Side-chain swaps in a minibinder against allene oxide cyclase

The target was allene oxide cyclase from Roseovarius, possibly a single domain of the protein, and the binder was an 88-residue minibinder.

Target sequence: MKLTLTAATIAALFAAGHASAQAYTSDGTAKGQSTTEVIEVGGDHMFMNIRTDYKSFEMEDSTNPMNQLSGPCFGVVEVRGGAVEGNGVCVLDGLEGDRVTLGWNARRRDPQGNIHGYWHISSGSGRWLQASGGGTFMSNVNPANGTATNTLRGAVTLR

Starting binder: MSEKFKAMLEFAEKNKRAVLVLYKGKYYFVVLTEEDGEIKVSAYKLEDANNIDEAFDKAEKYADKYDLDIVEFEFEPDEIPEEFLKEQ

In silico complex, binder last:
């Protein structure tokens, strides 16, 4: 299916007023501490049982409510040969007592060992109650000390 | 057109993003392109996506074609004009 609008139709929508919904560009980083348990099955087959406790979110947009979030992300990543598949959740708390739950999935591991995948809002409370959004992530964990940096690109929309 | 749908279009245009849309339990890939000074909205139904993970996989293939990052928006049943979501 293909939807088509002329530029005149879109220009009229934007010219009639500003958007009232709260959409935020969620390009930035999350930083924290990771613990990974590697369970080798044999051959080129292993599982990574991962927990990362994120201490901060630093979005490029300083008004993004994600900047108030902290908390754990956890799940399992399976690596078999060159294939990567993983899933998990994040349970994040904001400074005003609100909460957002993200789902994440892992699709690729690059040559530097970073895990790439997608994230999305699955539920929330307070300001996050009817929130939606998601995008991509790249997770880097320093194997020597567990320092984690997750690079995010995406958006969130709050009511 | 709903305020949330208008916000999504404005966001995608301003930030050069493709959009993964969940609407009435179905996934769509939405991209804005410019032709002769006009902005064209194209939406592709992701026919075999049965969950969000599969939807992102399929959307990534489209996004690579347009060299755009994906953002996700979700809409209630009455937030999108039906003419935008006609099936081919």
């Amino acid at each position: 299916m293909k939807l088509t609008l002329t530029a005149a139709t879109i220009a009229a929508l934007f010219a009639a007023g500003h958007a009232s919904a709260q959409a935020y560009t969620s390009d930035g980083t999350a930083k924290g501490q990771s613990t990974t348990e590697v369970i080798e099955v044999g051959g080129d087959h292993m599982f990574m049982n991962i927990r990362t406790d994120y201490k901060s979110f630093e979005m490029e947009d300083s008004t993004n409510p994600m900047n108030q979030l902290s908390g754990p992300c956890f799940g399992v990543v399976e690596v078999r040969g060159g294939a990567v598949e993983g899933n998990g959740v994040c349970v994040l708390d904001g400074l005003e007592g609100d909460r957002v739950t993200l789902g994440w999935n892992a699709r690729r591991r690059d040559p530097q060992g970073n895990i790439h995948g997608y994230w999305h809002i699955s539920s929330g409370s307070g300001r996050w109650l009817q929130a939606s959004g998601g995008g991509t992530f790249m997770s880097n964990v320093n194997p020597a000390n567990g320092t984690a940096t997750n690079t995010l690109r995406g958006a969130v929309t709050l009511r | 057109m709903s305020e949330k749908f208008k916000a999504m279009l404005e966001f995608a245009e301003k930030n050069k993003r493709a959009v993964l849309v969940l609407y009435k339990g179905k996934y769509y890939f939405v991209v804005l392109t410019e032709e002769d000074g006009e902005i064209k909205v194209s939406a592709y139904k992701l026919e075999d996506a049965n969950n969000i993970d599969e939807a992102f996989d399929k959307a990534e293939k489209y996004a690579d074609k347009y060299d755009l990052d994906i953002v996700e928006f979700e809409f209630e049943p009455d937030e999108i004009p039906e003419e935008f979501l006609k099936e081919q």

The site lay mainly on the target's β-strands, where small residues such as Gly134, Gly135 and Ala155 sat among Tyr118, His120, Arg107 and Arg153. The binder met it with two helices and its fourth strand, and also touched the target's hydrophobic N-terminal segment. All structures and binding effects described here were computed predictions, not measurements. Each round made its swaps together on the baseline, the best design up to that point.

1. I52V and E74K gave a predicted gain. In the binder's second helix, the shorter Val52 kept isoleucine's contact with target His120. On the fourth strand, binder Glu74 had rested against target Ser132, whereas Lys74 made a backbone hydrogen bond to it. The binder also moved and picked up contacts with the target's N-terminal segment. Neither swap could be credited alone, and both entered the baseline.

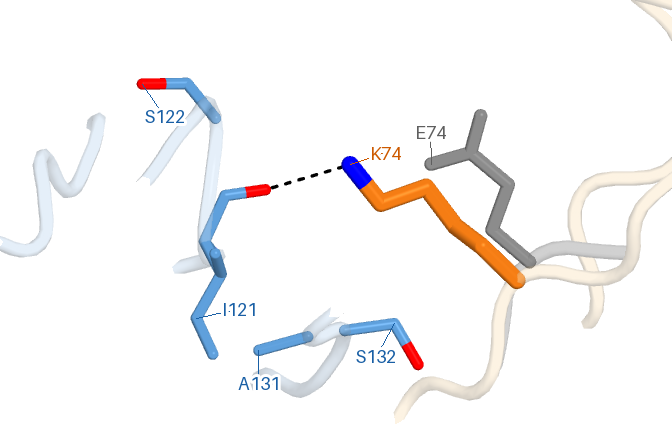
The E74K swap near target Ala131 and Ser132, with the old side chain in gray, the new one in orange and target residues in blue. The close-ups each come from a single predicted structure, whose polar contacts are dashed; some don't hold up in repeat predictions, and the text doesn't count them.

2. D57N with L85Q led to a predicted loss. Asp57, in the binder's second helix, had formed a salt bridge with target Arg107; neutral Asn57 only grazed target Asn105. Binder loop residue 85 gave up a faint contact with target Thr6, and the N-terminal contacts from round 1 disappeared. Losing the charge pair was a plausible cause, and the baseline was kept.

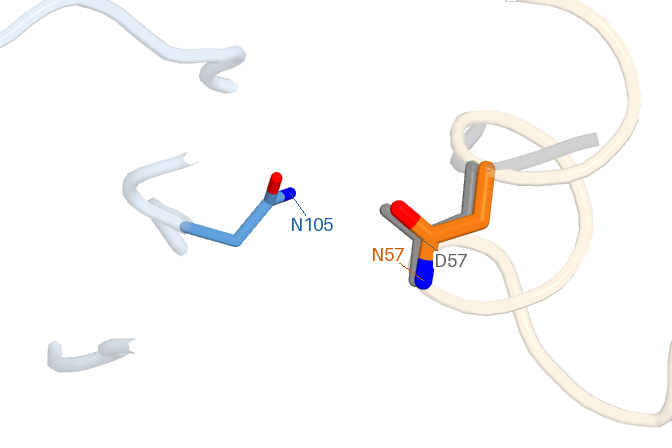
D57N beside target Asn105, with the old binder laid onto the new pose.

3. V41I and E87R left predicted binding essentially unchanged. Binder position 41, on the third strand, and position 87, in the tail, only brushed the target's N-terminal segment both before and after. Such marginal contacts probably offered little for an extra carbon or a reversed charge to act on. Neither swap was adopted.

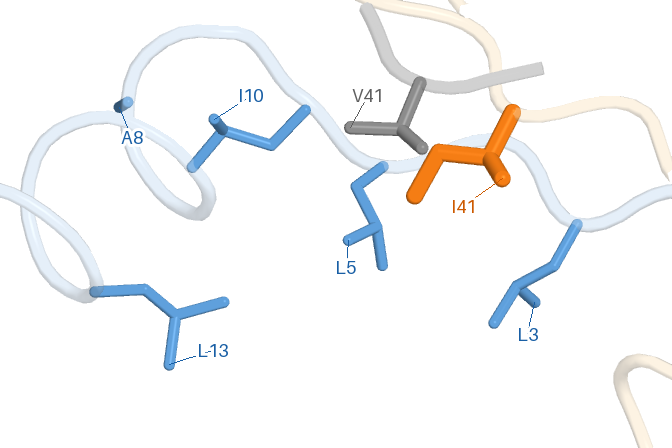
V41I with target Leu3, Leu5, Ala8, Ile10 and Leu13.

4. A large predicted gain followed K4L, E10R and F56M. In the binder's first helix, Lys4 had skimmed several residues, while Leu4 settled against target Thr157, whose methyl group suits a nonpolar partner. Binder Arg10 lay against target Phe14 and hydrogen-bonded to the backbone of target Leu13, where glutamate had made only light contacts. Binder Met56 preserved phenylalanine's contact with target Tyr118. All three were carried forward, their separate shares unresolved.

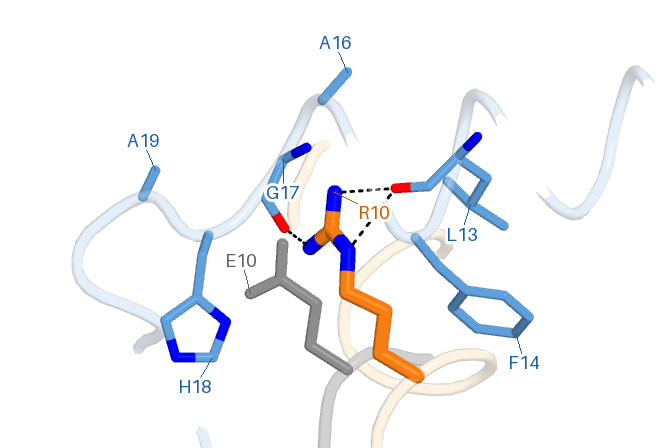
E10R with target Leu13, Phe14 and neighboring residues.

5. A7V, D69S, F73I and E87Q produced a large predicted loss. The binder could no longer be placed reliably, so its new contacts were unknown. Previously, binder Asp69 had formed a salt bridge with target Arg153, and Phe73 on the fourth strand had covered target Ala23 and Ala155; binder positions 7 and 87 had been peripheral. Removing the charge or the ring may have mattered, and the set was discarded.

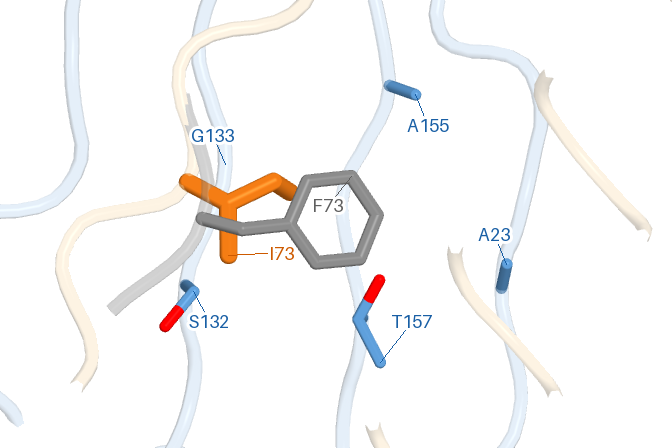
F73I with target Ala23, Ser132, Gly133, Ala155 and Thr157.

6. For E60Y and I70L, the result was a large predicted loss. Again no dependable arrangement of the complex emerged. Glu60, in the binder's second helix, had leaned on target Tyr118, and binder Ile70 had lightly touched target Gly135 and Thr136. Those contacts did not explain so large an effect, and the baseline stood.

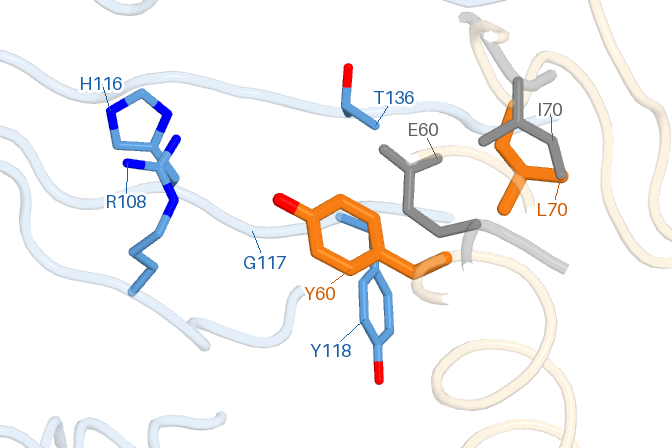
E60Y and I70L near target His116, Gly117, Tyr118 and Thr136.

7. F11I, A55G and E60Y brought a large predicted loss. In the binder's first helix, Ile11 kept phenylalanine's contact with target Ala155 but traded Thr25 for Ala23 and Tyr24. Binder Tyr60 met target Tyr118 much as glutamate had. Binder position 55 stayed off the target, although glycine can destabilize a helix. That, or the missing ring at position 11, may have unsettled the fit. None was kept.

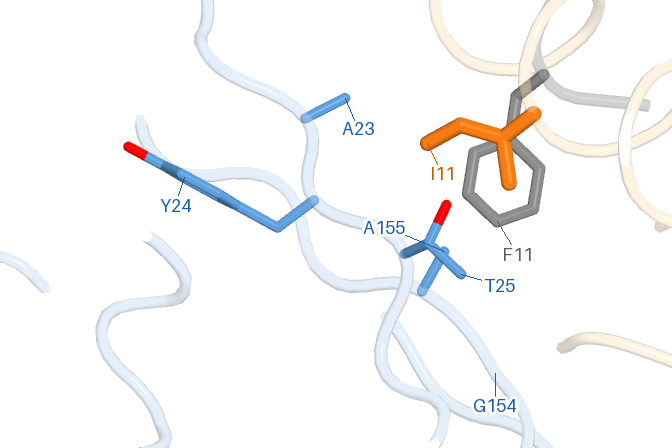
F11I with target Ala23, Tyr24, Thr25 and Ala155.

8. V52L together with F84D caused a large predicted loss. Binder Leu52 only grazed target His120, against which valine had sat closely. In the binder's tail, Phe84 had contacted target Leu3 and Leu5, a greasy patch ill suited to aspartate, and Asp84 made no lasting contact. The binder was also displaced, weakening contacts along its fourth strand. Both swaps were dropped.

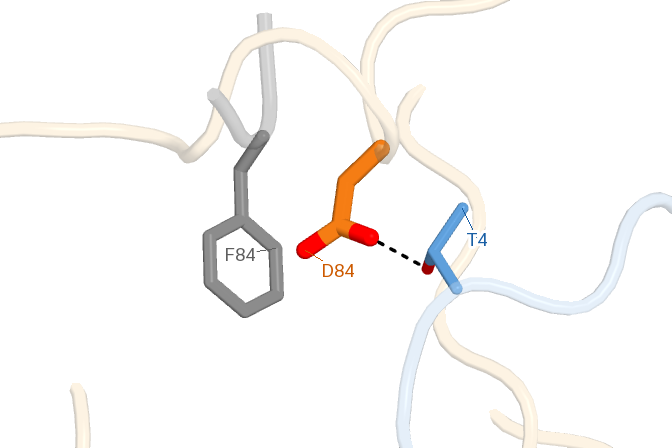
F84D near target Thr4, with the old binder laid onto the new pose.

9. R10N, E60Y and E72M yielded a predicted gain. Binder Tyr60 now spread across target Arg107, Gly117, Tyr118 and Thr136, where glutamate had reached only Tyr118; a flat ring can suit a surface left open by glycine. Binder Met72 stayed against target Gly133 without showing the earlier backbone hydrogen bond to Gly134, and binder Asn10 gave up most of arginine's contacts. Given rounds 6 and 7, any benefit of Tyr60 apparently depended on the accompanying residues. All three joined the baseline.

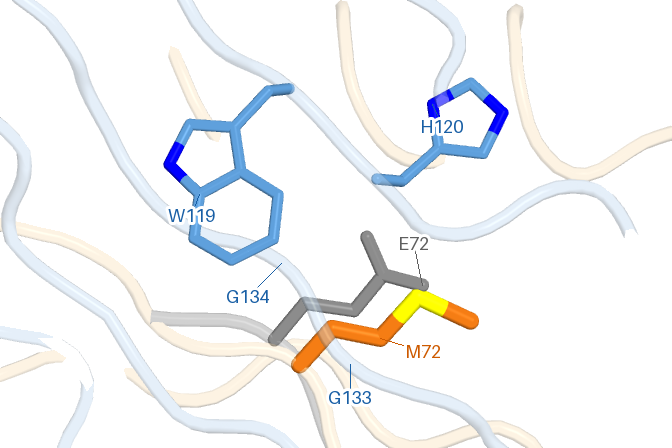
E72M with target Trp119, His120, Gly133 and Gly134.

10. E13L, D53E, D67G and I70L added a predicted gain and became part of the baseline. In the binder's second helix, the longer Glu53 kept aspartate's hydrogen bond to target His120 and also lay against that residue, a possible source of the gain. Binder position 13 lost its contact with target Phe14, position 67 remained off the interface, and Leu70 made the same faint contacts as isoleucine. As the binder readjusted, its Arg17 and Glu76 met target Arg153 and Arg159, respectively. Both swaps from round 6 were now present, underlining the importance of context.

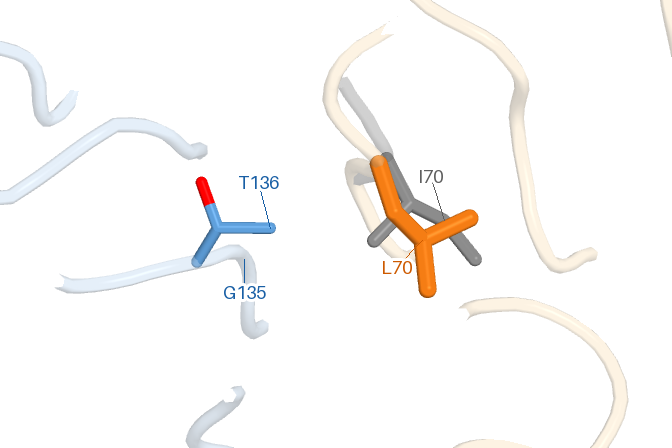
I70L beside target Gly135 and Thr136.

11. R17P, D57H, F75W and E79K resulted in a large predicted loss. The binder took up a different orientation and lost the salt bridges from its Arg17, Asp57 and Glu79 to target Asp27, Arg107 and Arg159, respectively. Binder His57 still hydrogen-bonded to target Tyr118, and Trp75 made only glancing contacts. Poorer charge complementarity was a likely contributor, and the baseline was retained.

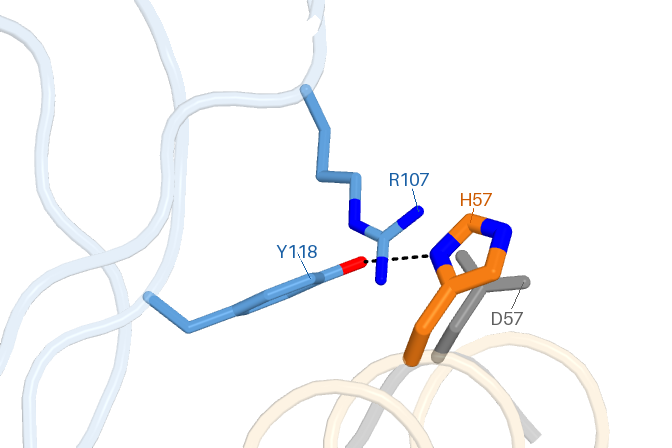
D57H with target Arg107 and Tyr118, the old binder laid onto the new pose.

12. With L4K and R17Y came a large predicted loss. Binder Lys4 still reached target Thr157 but lacked leucine's contact with Ala21. In the binder loop, Tyr17 hydrogen-bonded to target Asp27 and the Gly154 backbone, but could not reproduce arginine's salt bridge. Binder Glu53 also came away from target His120. The result was consistent with a preference for leucine at position 4, without isolating it. Neither swap was kept.

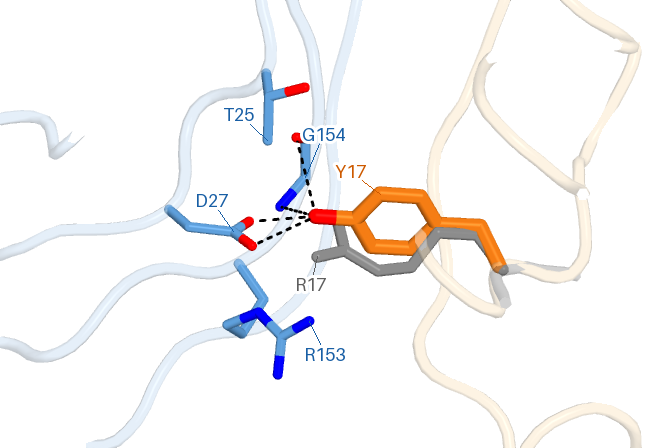
R17Y with target Asp27, Arg153 and Gly154, the old binder laid onto the new pose.

13. The set F11Y, D69N, L70E and E76D incurred a large predicted loss. Binder Tyr11 added a hydrogen bond to target Thr25, and binder Glu70 formed a salt bridge with target Arg153. However, binder Asn69 and the shortened Asp76 left the interface, while the Arg17 bridge to target Asp27 and the Glu53 bond to target His120 broke. The new polar contacts seemed not to repay those lost, and the set was rejected.

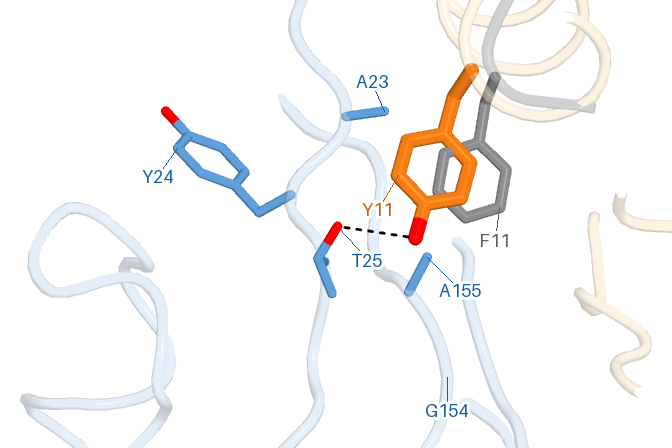
F11Y with target Ala23, Thr25 and Ala155, the old binder laid onto the new pose.

14. F11I, F73H and F75W gave a large predicted loss. Binder Ile11 moved from target Thr25 to Ala23, the more polar His73 lost phenylalanine's hold on target Ala155, and Trp75 found no stable partner. With rounds 5, 7 and 13, this suggested that phenylalanine at binder positions 11 and 73 suited this shallow patch, though neither was changed alone. The baseline remained.

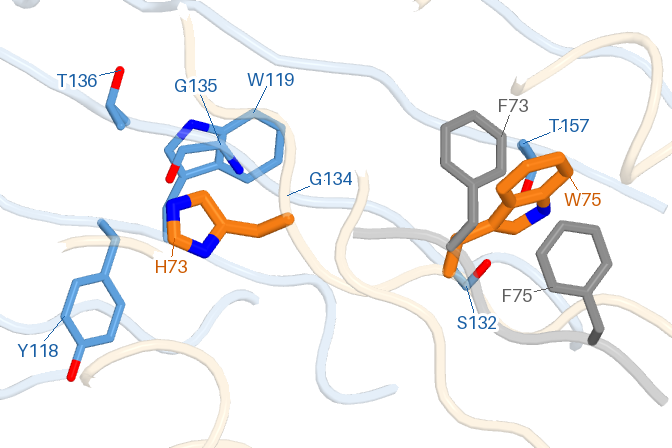
F73H and F75W near target Ser132, Gly134 and Thr157, with the old binder laid onto the new pose.

15. A large predicted loss accompanied D57E and L70Y. Binder Glu57 retained the salt bridge to target Arg107 but lost aspartate's hydrogen bond to Tyr118. The bulkier binder Tyr70 pressed against target Arg153, which binder Arg17 no longer lay against, and binder Glu53 left target His120. Added length at either position may have pushed the binder out of place. Both swaps were set aside.

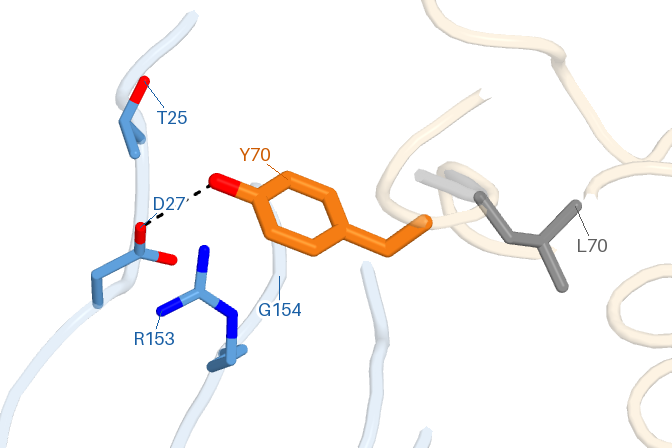
L70Y near target Asp27 and Arg153, with the old binder laid onto the new pose.

16. D69N, L70K and E79I ended in a large predicted loss. Binder Lys70 paired with target Asp27 but sat close to the like-charged Arg153, and binder Arg17 lost its contacts with both. Binder Ile79 could not maintain glutamate's salt bridge to target Arg159, and Asn69 lost aspartate's faint contacts. Lysine thus appeared to replace an existing charge pair rather than add one. None was adopted.

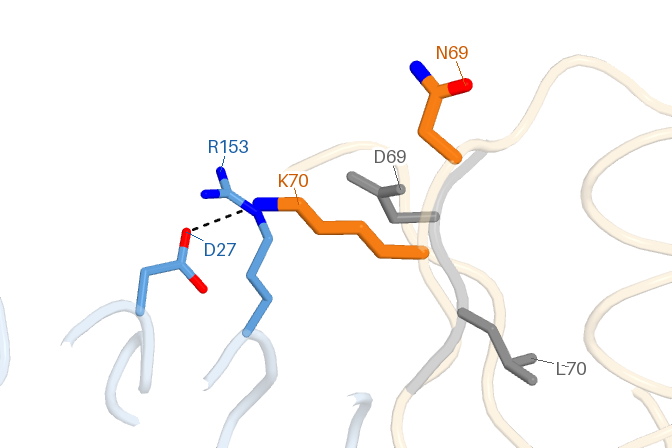
L70K and D69N with target Asp27 and Arg153, the old binder laid onto the new pose.

17. L4I and F75Y registered a predicted loss. Binder Ile4 lost leucine's contacts with target Ala21 and Thr157, perhaps because branching nearer the backbone shortened its reach. Binder Tyr75 lost a slight contact with target Arg159, which also lost its bonds to binder Lys74 and Glu79. The baseline was unchanged.

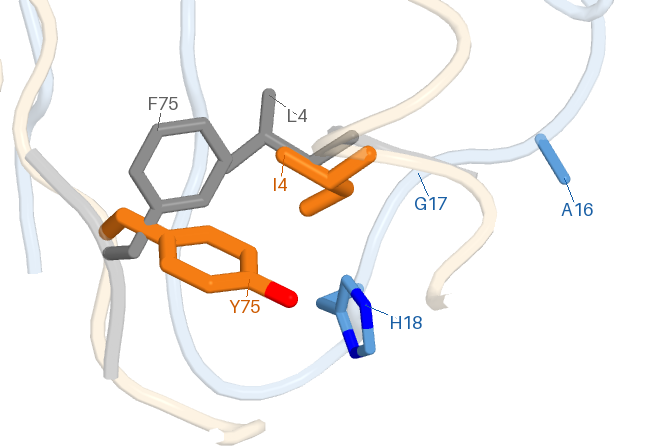
L4I and F75Y with target Ala16, Gly17 and His18, the old binder laid onto the new pose.

The best design was the baseline from round 10, a large predicted gain over the start. It carried K4L, E10N, E13L, I52V, D53E, F56M, E60Y, D67G, I70L, E72M and E74K, and its interface was modelled with confidence.

Final binder: MSELFKAMLNFALKNKRAVLVLYKGKYYFVVLTEEDGEIKVSAYKLEDANNVEEAMDKAYKYADKYGLDLVMFKFEPDEIPEEFLKEQ

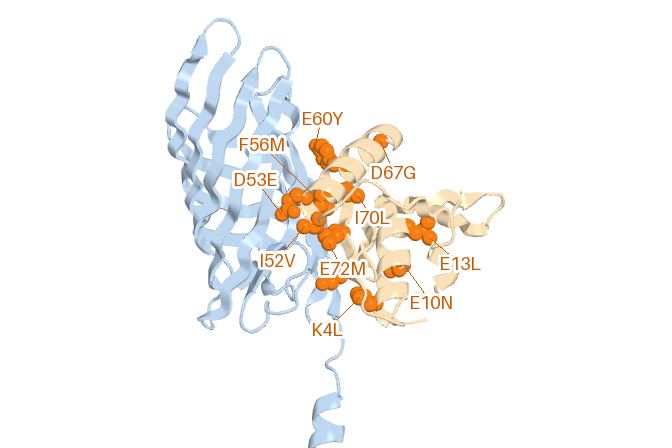
The final complex, with the target in pale blue, the binder in pale orange and side chains that differ from the start as orange spheres.

Because swaps always came in groups, the preferences at single positions were inferences. The predictions favored nonpolar binder side chains over the target's small residues: Leu4 on Ala21 and Thr157, Phe11 on Thr25, and Val71 and Phe73 on Ala155. Along the same strand, binder Met72 lay on target Gly133 and Gly134, with a backbone hydrogen bond to Gly134 in the final model, and binder Lys74 rested on target Ser132.

In the binder's second helix, the predictions favored compact Val52 and hydrogen-bonding Glu53 at target His120, Met56 and the context-dependent Tyr60 around target Tyr118, and a short acid, Asp57, engaging both target Arg107 and Tyr118. In the binder's loops, they favored Arg17 opposite target Asp27, and Glu76 and Glu79 beside target Arg159.

The predictions disfavored designs that removed these charge pairs, replaced binder Leu4, Phe11, Phe73 or Phe75, or put a charged or aromatic side chain at binder position 70. New hydrogen bonds and salt bridges offered no predicted advantage in the later rounds, where established contacts were lost alongside them.